# Minibinder variants against the Rhodoblastus DUF177 domain-containing protein

Target sequence: MEDHAPPFSRTVAVESVGEAGSNVRFSATPAECERLAQLDELVALRDLTVEAQLTRRGREGLFARGRVTAVVTQTCVVTLDLFETQVDEPFEIAFAPEAEAKAAYERAMAELEAATDKARLLAEQPDPPDPIIDGRIDLGALACEFLALGLDPYPRKPGAAFEGHAEEDEPASPFAALSKMKKD

Starting binder sequence: MNFLRYFRLYMKKQFKKFEEFLKKEKPRNLKKVFKEAFEFFSLAAEKMLEIISSKLSPEEKLKKFREIFKLFDIFFDYLRRKYKKKR

Modelled complex:
């Protein structure tokens, strides 16, 4: 039963990871890259790869340390030229049984809801572990997530610079635009 | 997708980008620069938390996040222009 299956899915059975750990490497096919490029609004995507060292986290969990790499083609917002950049996103993710992961997530959200300085707490709060589903973890899904994290939503070609122009003496802050943003 | 992790890691990247901005640009009027950054980062965090807690679909949440991400880039350009060090 699949609610929102990621375009790139590569699962590993938790029981397959021994005491010495396991190293894994998965790459997306060209078809998977094409679908991801569409979803992430990229001109092109190639060489999407996730590499991870998996180690035991207690009796039932795993710890994954690795990185996600890819080459993306985007349109420069300054010059409008197409250009390539590399995504290289390191990660350190704990995986835990679903009930434990859910409880940890709920505690993290409750702490944030109660906090007076939410920005500071968010920067300092540890990540809750990801859930193990049916005894497996999905490193492809993780790769999709970290690809999205590594993308520049305002891409600028290397060397492109915003030069002077005929604006007002004092530039406008985007604070008002942010404050008007609605959650719906 | 773990939107809380996504949010936290993105915010860490913006804090690091702000540190690099301070080192590279050496802006004038550091007290005001820090004040504006604190206010903008705090508001952005509140908006992102509202999005995470909303009943929006994952796709709609990502769209809203991308809007905020663009505002961060605009904010750094704004700081650079407003507090540019004079020669």
């Amino acid at each position: 039963m699949e609610d929102h299956a990621p375009p790139f899915s590569r699962t590993v059975a938790v029981e397959s990871v021994g005491e010495a750990g396991s190293n894994v490497r998965f790459s997306a096919t060209p078809a998977e890259c094409e679908r991801l490029a569409q979803l992430d609004e990229l001109v092109a995507l190639r060489d999407l790869t996730v590499e991870a060292q998996l180690t035991r986290r207690g009796r039932e969990g795993l710890f994954a340390r690795g990185r996600v790499t890819a080459v993306v083609t985007q349109t420069c917002v300054v010059t409008l030229d197409l250009f390539e950049t590399q995504v290289d996103e390191p990660f350190e993710i704990a995986f835990a049984p679903e009930a434990e992961a859910k409880a940890a997530y709920e505690r993290a959200m409750a702490e944030l809801e109660a906090a007076t300085d939410k920005a500071r707490l968010l920067a300092e709060q540890p990540d809750p572990p990801d859930p193990i589903i049916d005894g497996r973890i999905d490193l492809g899904a993780l790769a999709c997530e970290f690809l999205a994290l590594g993308l520049d939503p305002y891409p600028r070609k290397p060397g492109a610079a915003f030069e002077g122009h005929a604006e007002e003496d004092e530039p406008a802050s985007p604070f008002a635009a942010l404050s008007k943003m609605k959650k719906d | 997708m773990n939107f809380l992790r996504y949010f936290r890691l993105y915010m860490k990247k913006q804090f690091k980008k702000f540190e690099e901005f301070l080192k590279k640009e050496k802006p004038r009027n550091l007290k005001k620069v820090f004040k504006e950054a604190f206010e903008f980062f705090s508001l952005a965090a509140e908006k992102m938390l509202e999005i995470i807690s909303s009943k929006l679909s994952p796709e709609e949440k990502l769209k809203k996040f991308r809007e905020i991400f663009k505002l961060f880039d605009i904010f750094f350009d704004y700081l650079r222009r407003k507090y540019k060090k004079k020669r």

All structures and binding effects described here were computed, not measured.

## Helices 2 and 3 and the binder's N-terminus

The first mutant changed phenylalanine 41 to tyrosine and arginine 81 to isoleucine, and was predicted to be neutral against the starting design, which remained the template. Either ring at 41 only grazed the target's Ala119, and isoleucine rested against its Pro171 as arginine had.

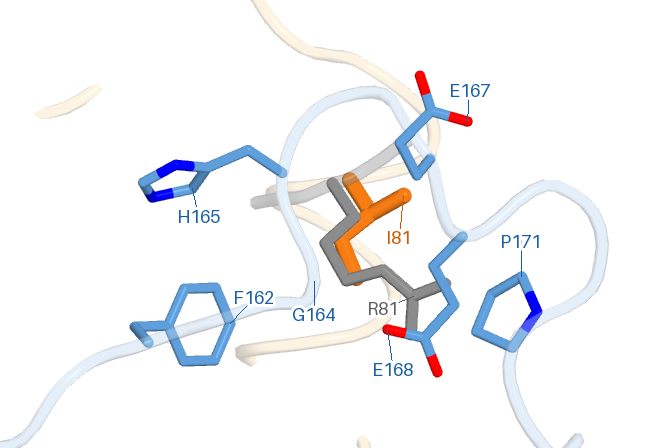
Arginine 81 to isoleucine near target Glu168 and Pro171, with the old side chain gray, the new one orange and target residues blue. Each close-up shows one of several predicted models, with close polar atoms joined by dashes; the text follows the consensus of the predictions, so the two can differ.

Changing leucine 49 to valine and arginine 66 to methionine also matched the template in silico. Valine still reached the target's Leu112 and Lys118, while methionine exchanged a salt bridge with its Asp40 for contact with its Pro153. A new salt bridge between binder Glu46 and target Lys118 may have compensated.

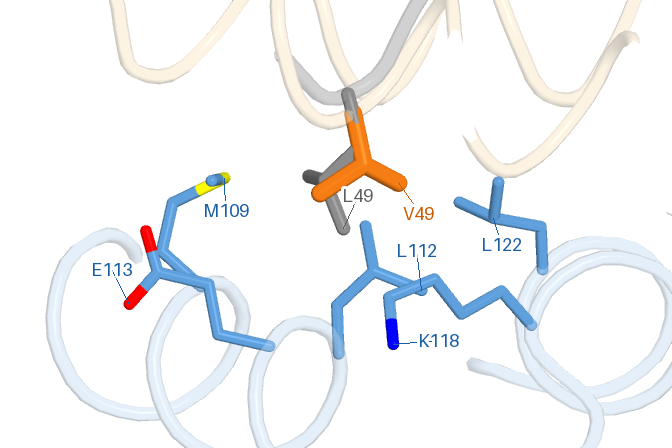
Leucine 49 to valine beside target Leu112 and Lys118.

Arginine 5 to methionine with tyrosine 78 to leucine was predicted to be strongly deleterious. Binder Arg5 had formed salt bridges with target Asp130 and Glu145, and binder Tyr78 had lain along the target from Pro171 to Pro174. Losing the charge or the broad ring could explain the drop, but the mutant could not be placed reliably and was dropped.

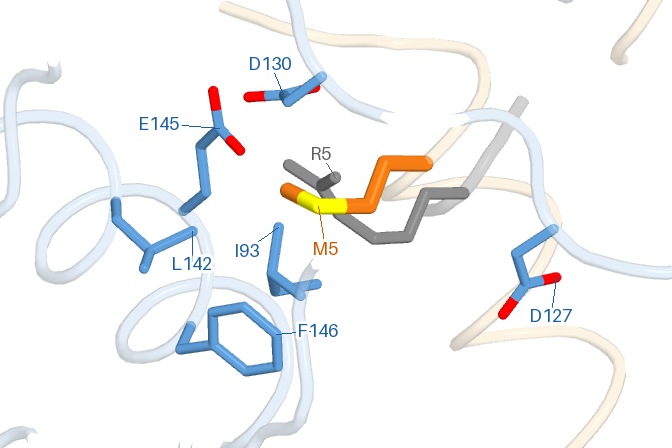
Arginine 5 to methionine near target Asp127, Asp130 and Glu145.

Leucine 49 to alanine with proline 58 to aspartate was expected to leave affinity about the same. Alanine kept contact with target Lys118 but lost target Leu112, and neither residue at 58 engaged the target steadily. Together with the valine mutant, this suggested that bulk at 49 mattered little.

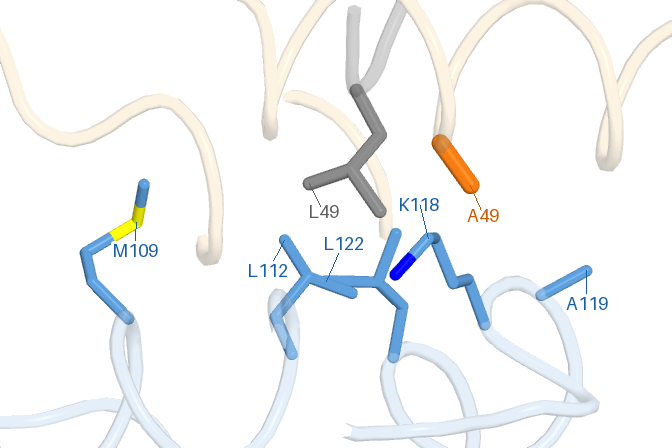
Leucine 49 to alanine near target Leu112 and Lys118.

## The target's Asp127 loop and the end of binder helix 2

A mutant combining arginine 8 to lysine and leucine 9 to arginine performed like the template in silico. Lysine preserved the salt bridge to target Asp127 and the hydrogen bond to the target backbone at Gln125. The new arginine also paired with Asp127 while retaining leucine's contacts with target Phe146 and Leu149, yet no net benefit followed.

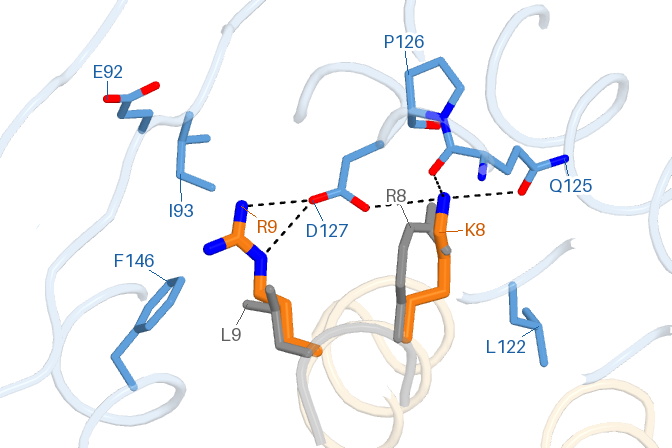
Arginine 8 to lysine and leucine 9 to arginine around target Gln125, Asp127 and Phe146.

Leucine 56 to aspartate was predicted to be neutral. This binder loop position largely lost touch with target Asp184, and binder Lys64 lost a hydrogen bond to the target backbone at Lys182. These contacts with the target's tail apparently contributed little.

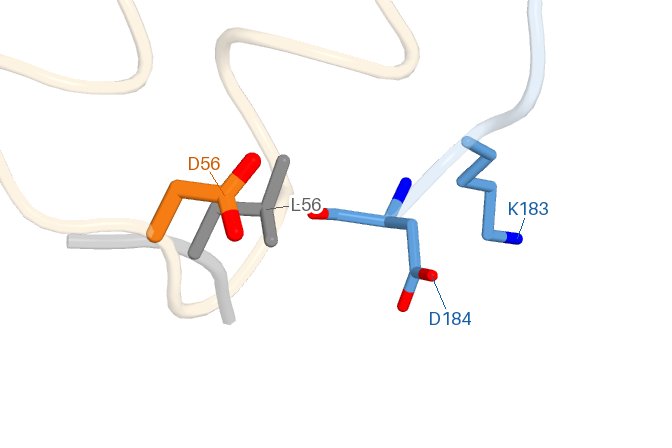
Leucine 56 to aspartate beside target Lys183 and Asp184.

Leucine 9 to arginine, paired with serine 53 to lysine, outperformed the template in silico and replaced it. Binder Arg9 kept the nonpolar contacts with target Phe146 and Leu149, adding a salt bridge to target Asp127 and a hydrogen bond to the target backbone at Glu92. Arginine's hydrocarbon stem and charged tip suit such mixed sites. Where serine had only brushed target Met109, lysine lay against it and paired with target Glu113. Either substitution, or both, could have supplied the gain.

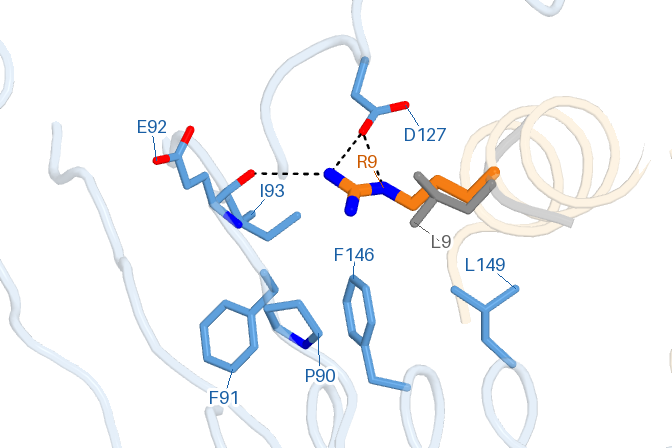
Leucine 9 to arginine among target Glu92, Asp127, Phe146 and Leu149.

## The target's C-terminal region

On the template carrying Arg9 and Lys53, lysine 63 to arginine with arginine 81 to methionine made no appreciable difference in silico. Position 63 went from marginal contact with target Glu41 to no steady contact. Methionine kept the contact with target Pro171, again suggesting that position 81 needed no charge.

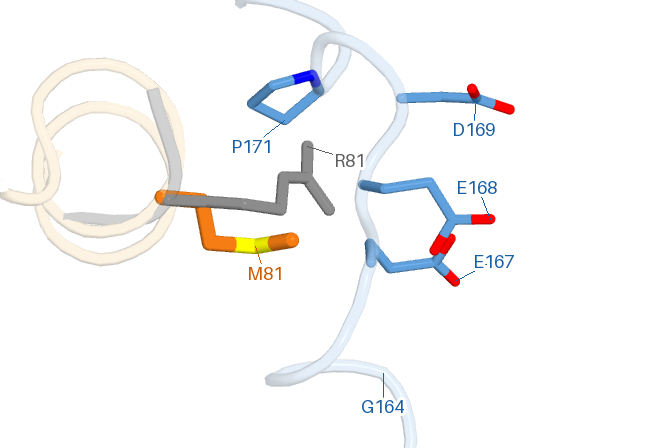
Arginine 81 to methionine near target Glu168 and Pro171.

Phenylalanine 40 to isoleucine and glutamate 50 to tryptophan were together predicted to be neutral. Isoleucine stayed against the target's Pro174 and Phe175 but no longer reached its Leu178. Tryptophan, despite its size, met only target Lys183, as glutamate had.

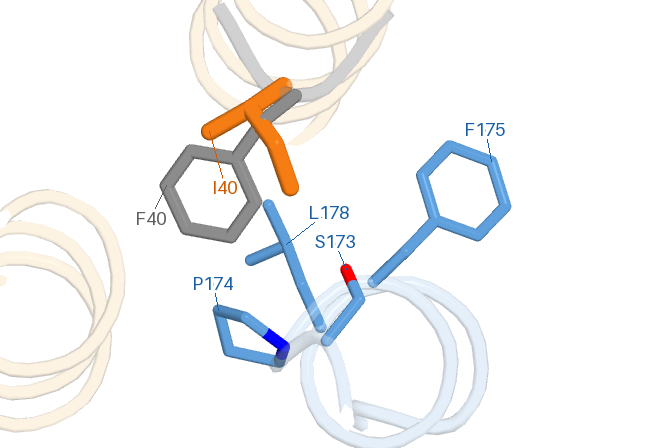
Phenylalanine 40 to isoleucine beside target Pro174, Phe175 and Leu178.

## Around the target's Leu122 and Phe175

Arginine 8 to lysine with glutamate 39 to isoleucine was expected to reduce affinity and was not kept. Lysine retained the salt bridge to target Asp127. Isoleucine settled against target Phe175, but binder Leu43 lost contact with that ring and with target Ser179. This rearrangement may have been costly. Alternatively, lysine may have been inferior at 8, and may have masked a benefit of binder Arg9 in their earlier pairing.

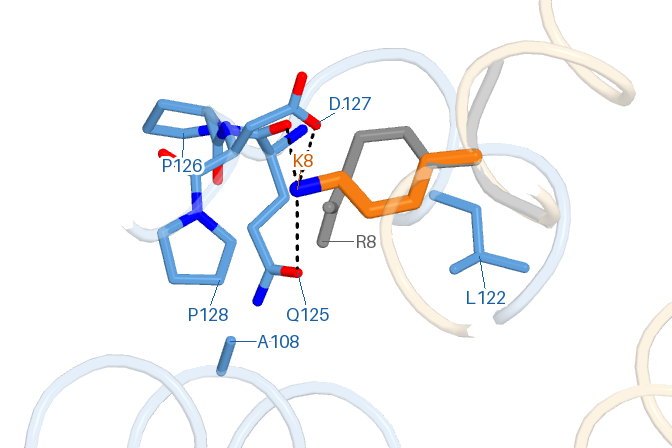
Arginine 8 to lysine near target Leu122, Gln125, Pro126 and Asp127.

Phenylalanine 7 to methionine was predicted to be beneficial and joined the template. Both side chains touched target Leu122, but now binder Met11 did too, and binder Leu4 reached target Pro128. Although contacts with target Met109 and Asp184 were lost elsewhere, the flexible methionine may have let helix 1 sit more snugly than the rigid ring had.

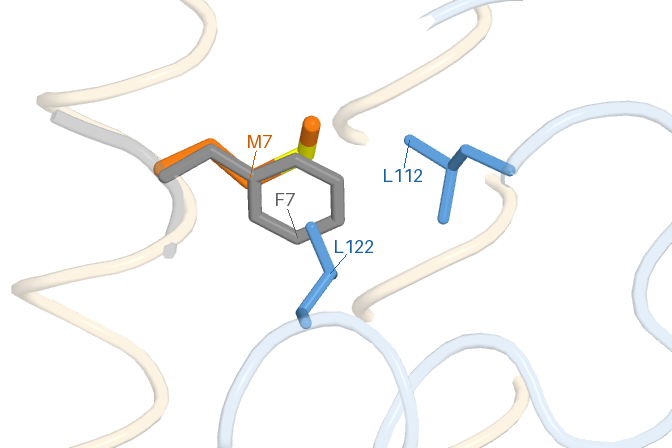
Phenylalanine 7 to methionine beside target Leu112 and Leu122.

Little change in affinity was expected from phenylalanine 41 to methionine with leucine 43 to histidine, and the template stood. Position 41 remained at the fringe of target Ala119. Histidine preserved leucine's contacts with target Phe175, Leu178 and Ser179 and added a hydrogen bond to the serine, which perhaps only repaid the cost of shedding water.

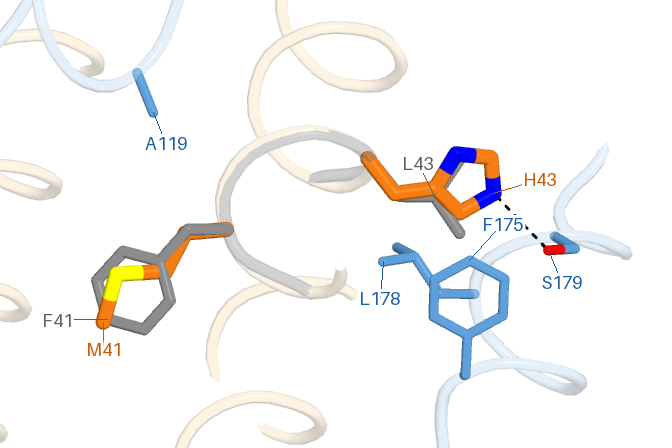
Leucine 43 to histidine and phenylalanine 41 to methionine, with target Ala119, Phe175, Leu178 and Ser179.

The mutant with arginine 8 to valine and glutamate 50 to aspartate underperformed the template in silico. Valine still touched target Leu122, but gave up the salt bridge to target Asp127 and the hydrogen bond to the target backbone at Gln125. Because aspartate gained contact with target Lys183, losing arginine's long polar reach was the likelier cause.

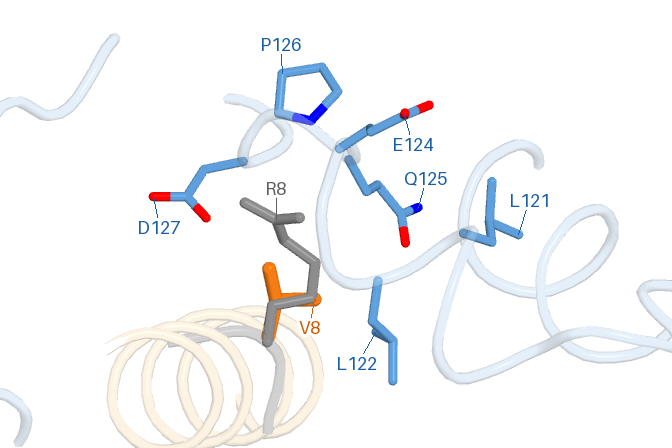
Arginine 8 to valine near target Leu122, Gln125 and Asp127.

## The target's Leu149 and the following loop

Tyrosine 10 to isoleucine with methionine 11 to tryptophan was predicted to be deleterious and was set aside. Isoleucine made fuller contact with target Leu149, and tryptophan kept methionine's partners, target Ala119 and Leu122. However, binder Phe15 lost target Ala119 and Ala123, possibly because the bulky indole crowded that face of the helix.

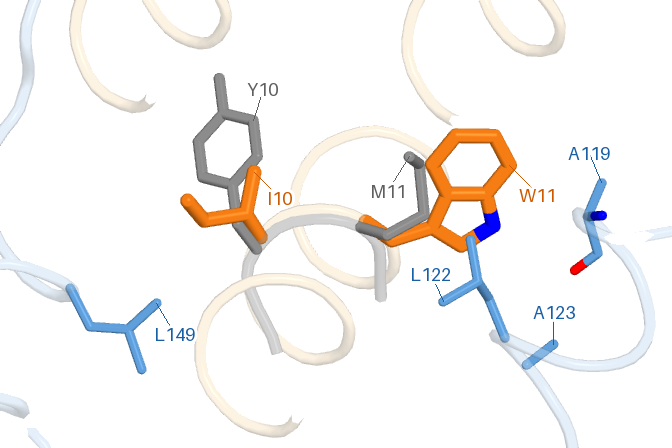
Methionine 11 to tryptophan and tyrosine 10 to isoleucine, with target Ala119, Leu122, Ala123 and Leu149.

Aspartate 73 to glutamate came out level in silico, leaving the template unchanged. The longer side chain formed a salt bridge with target Arg156 and stayed against target Tyr154. It also remained near the like charge of target Asp152, which may have limited any benefit.

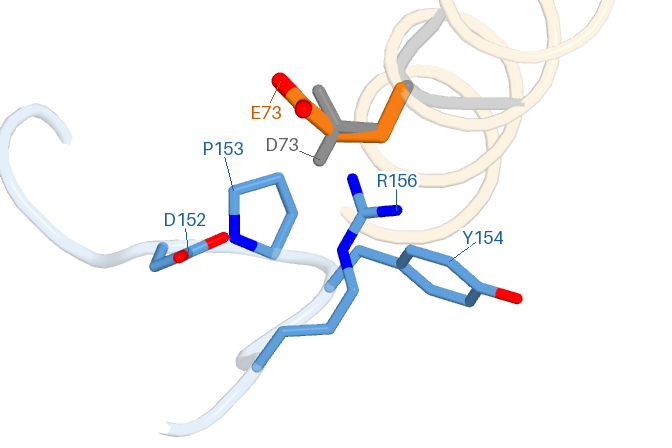
Aspartate 73 to glutamate among target Asp152, Tyr154 and Arg156.

Tyrosine 6 to leucine with tyrosine 10 to tryptophan was expected to enhance affinity, and this mutant became the template. Leucine released target Ala148 but held target Leu149. Tryptophan covered both Leu149, which the tyrosine at 10 had scarcely reached, and target Pro153. Broader coverage of this nonpolar patch plausibly helped, though neither substitution was tested alone.

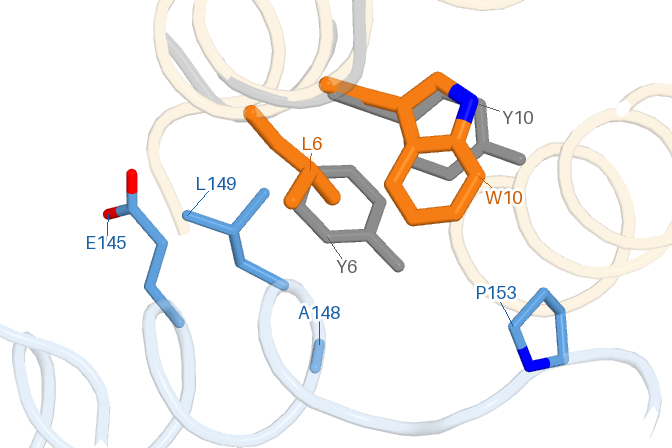
Tyrosine 6 to leucine and tyrosine 10 to tryptophan beside target Ala148, Leu149 and Pro153.

Arginine 9 to tryptophan with glutamate 67 to leucine underperformed this template in silico. Tryptophan kept target Phe146 and Leu149 and added target Phe91, but lost the hydrogen bond to the target backbone at Glu92 and replaced the salt bridge to target Asp127 with a hydrogen bond. Leucine touched target Met181 as glutamate had, so the lost polar interactions at 9 seemed the likelier explanation.

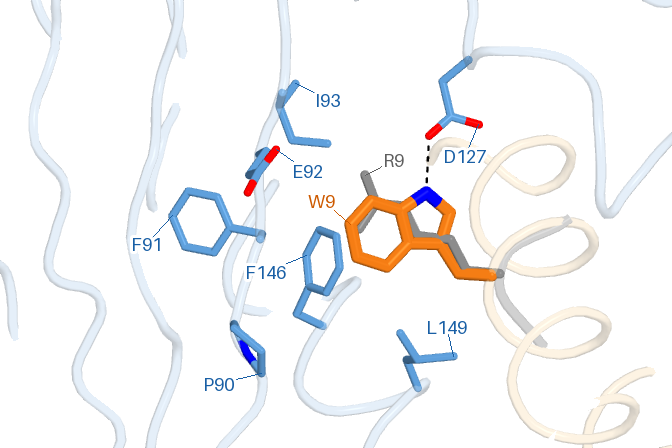
Arginine 9 to tryptophan among target Phe91, Glu92, Asp127 and Phe146.

## The whole interface

The best design carried Leu6, Met7, Arg9, Trp10 and Lys53, and outperformed the starting binder by a large margin in silico.

Final binder sequence: MNFLRLMRRWMKKQFKKFEEFLKKEKPRNLKKVFKEAFEFFSLAAEKMLEIIKSKLSPEEKLKKFREIFKLFDIFFDYLRRKYKKKR

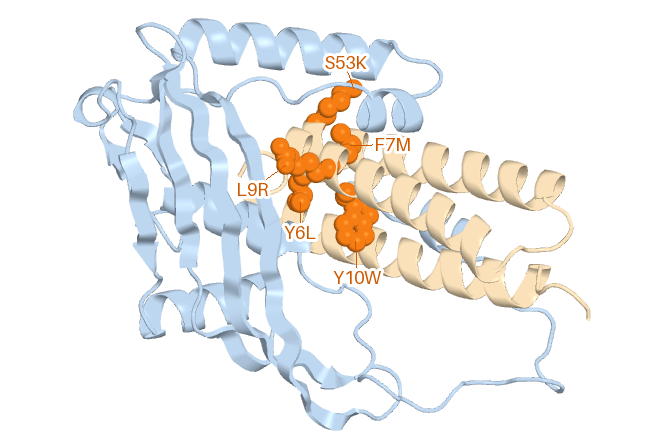
The final complex, with the target pale blue, the binder pale orange and side chains that differ from the start as orange spheres.

The predictions favored a binder whose first helix combined positive charge with fitted nonpolar side chains. Arginines at binder positions 5, 8 and 9 met the target's acidic Asp127, Asp130 and Glu145. Beside them, the preferred design placed flexible Met7 against target Leu122, and Leu6 and Trp10 over the target's Leu149 and Pro153 patch. On helix 2, binder Lys53 paired with target Glu113. Of the retained substitutions, only that at 7 was tested alone.

A second, largely nonpolar surface, including binder Phe40, Leu43 and Tyr78, held the target's stretch from Pro171 to Ser179. Binder positions 41, 49, 56 and 81 tolerated the substitutions tried without gaining from them.

The predictions argued against replacing the three arginines, shrinking binder Tyr78 or enlarging binder Met11, although each warning came from a double mutant. They did not reliably reward an added hydrogen bond or salt bridge, as positions 43 and 73 showed.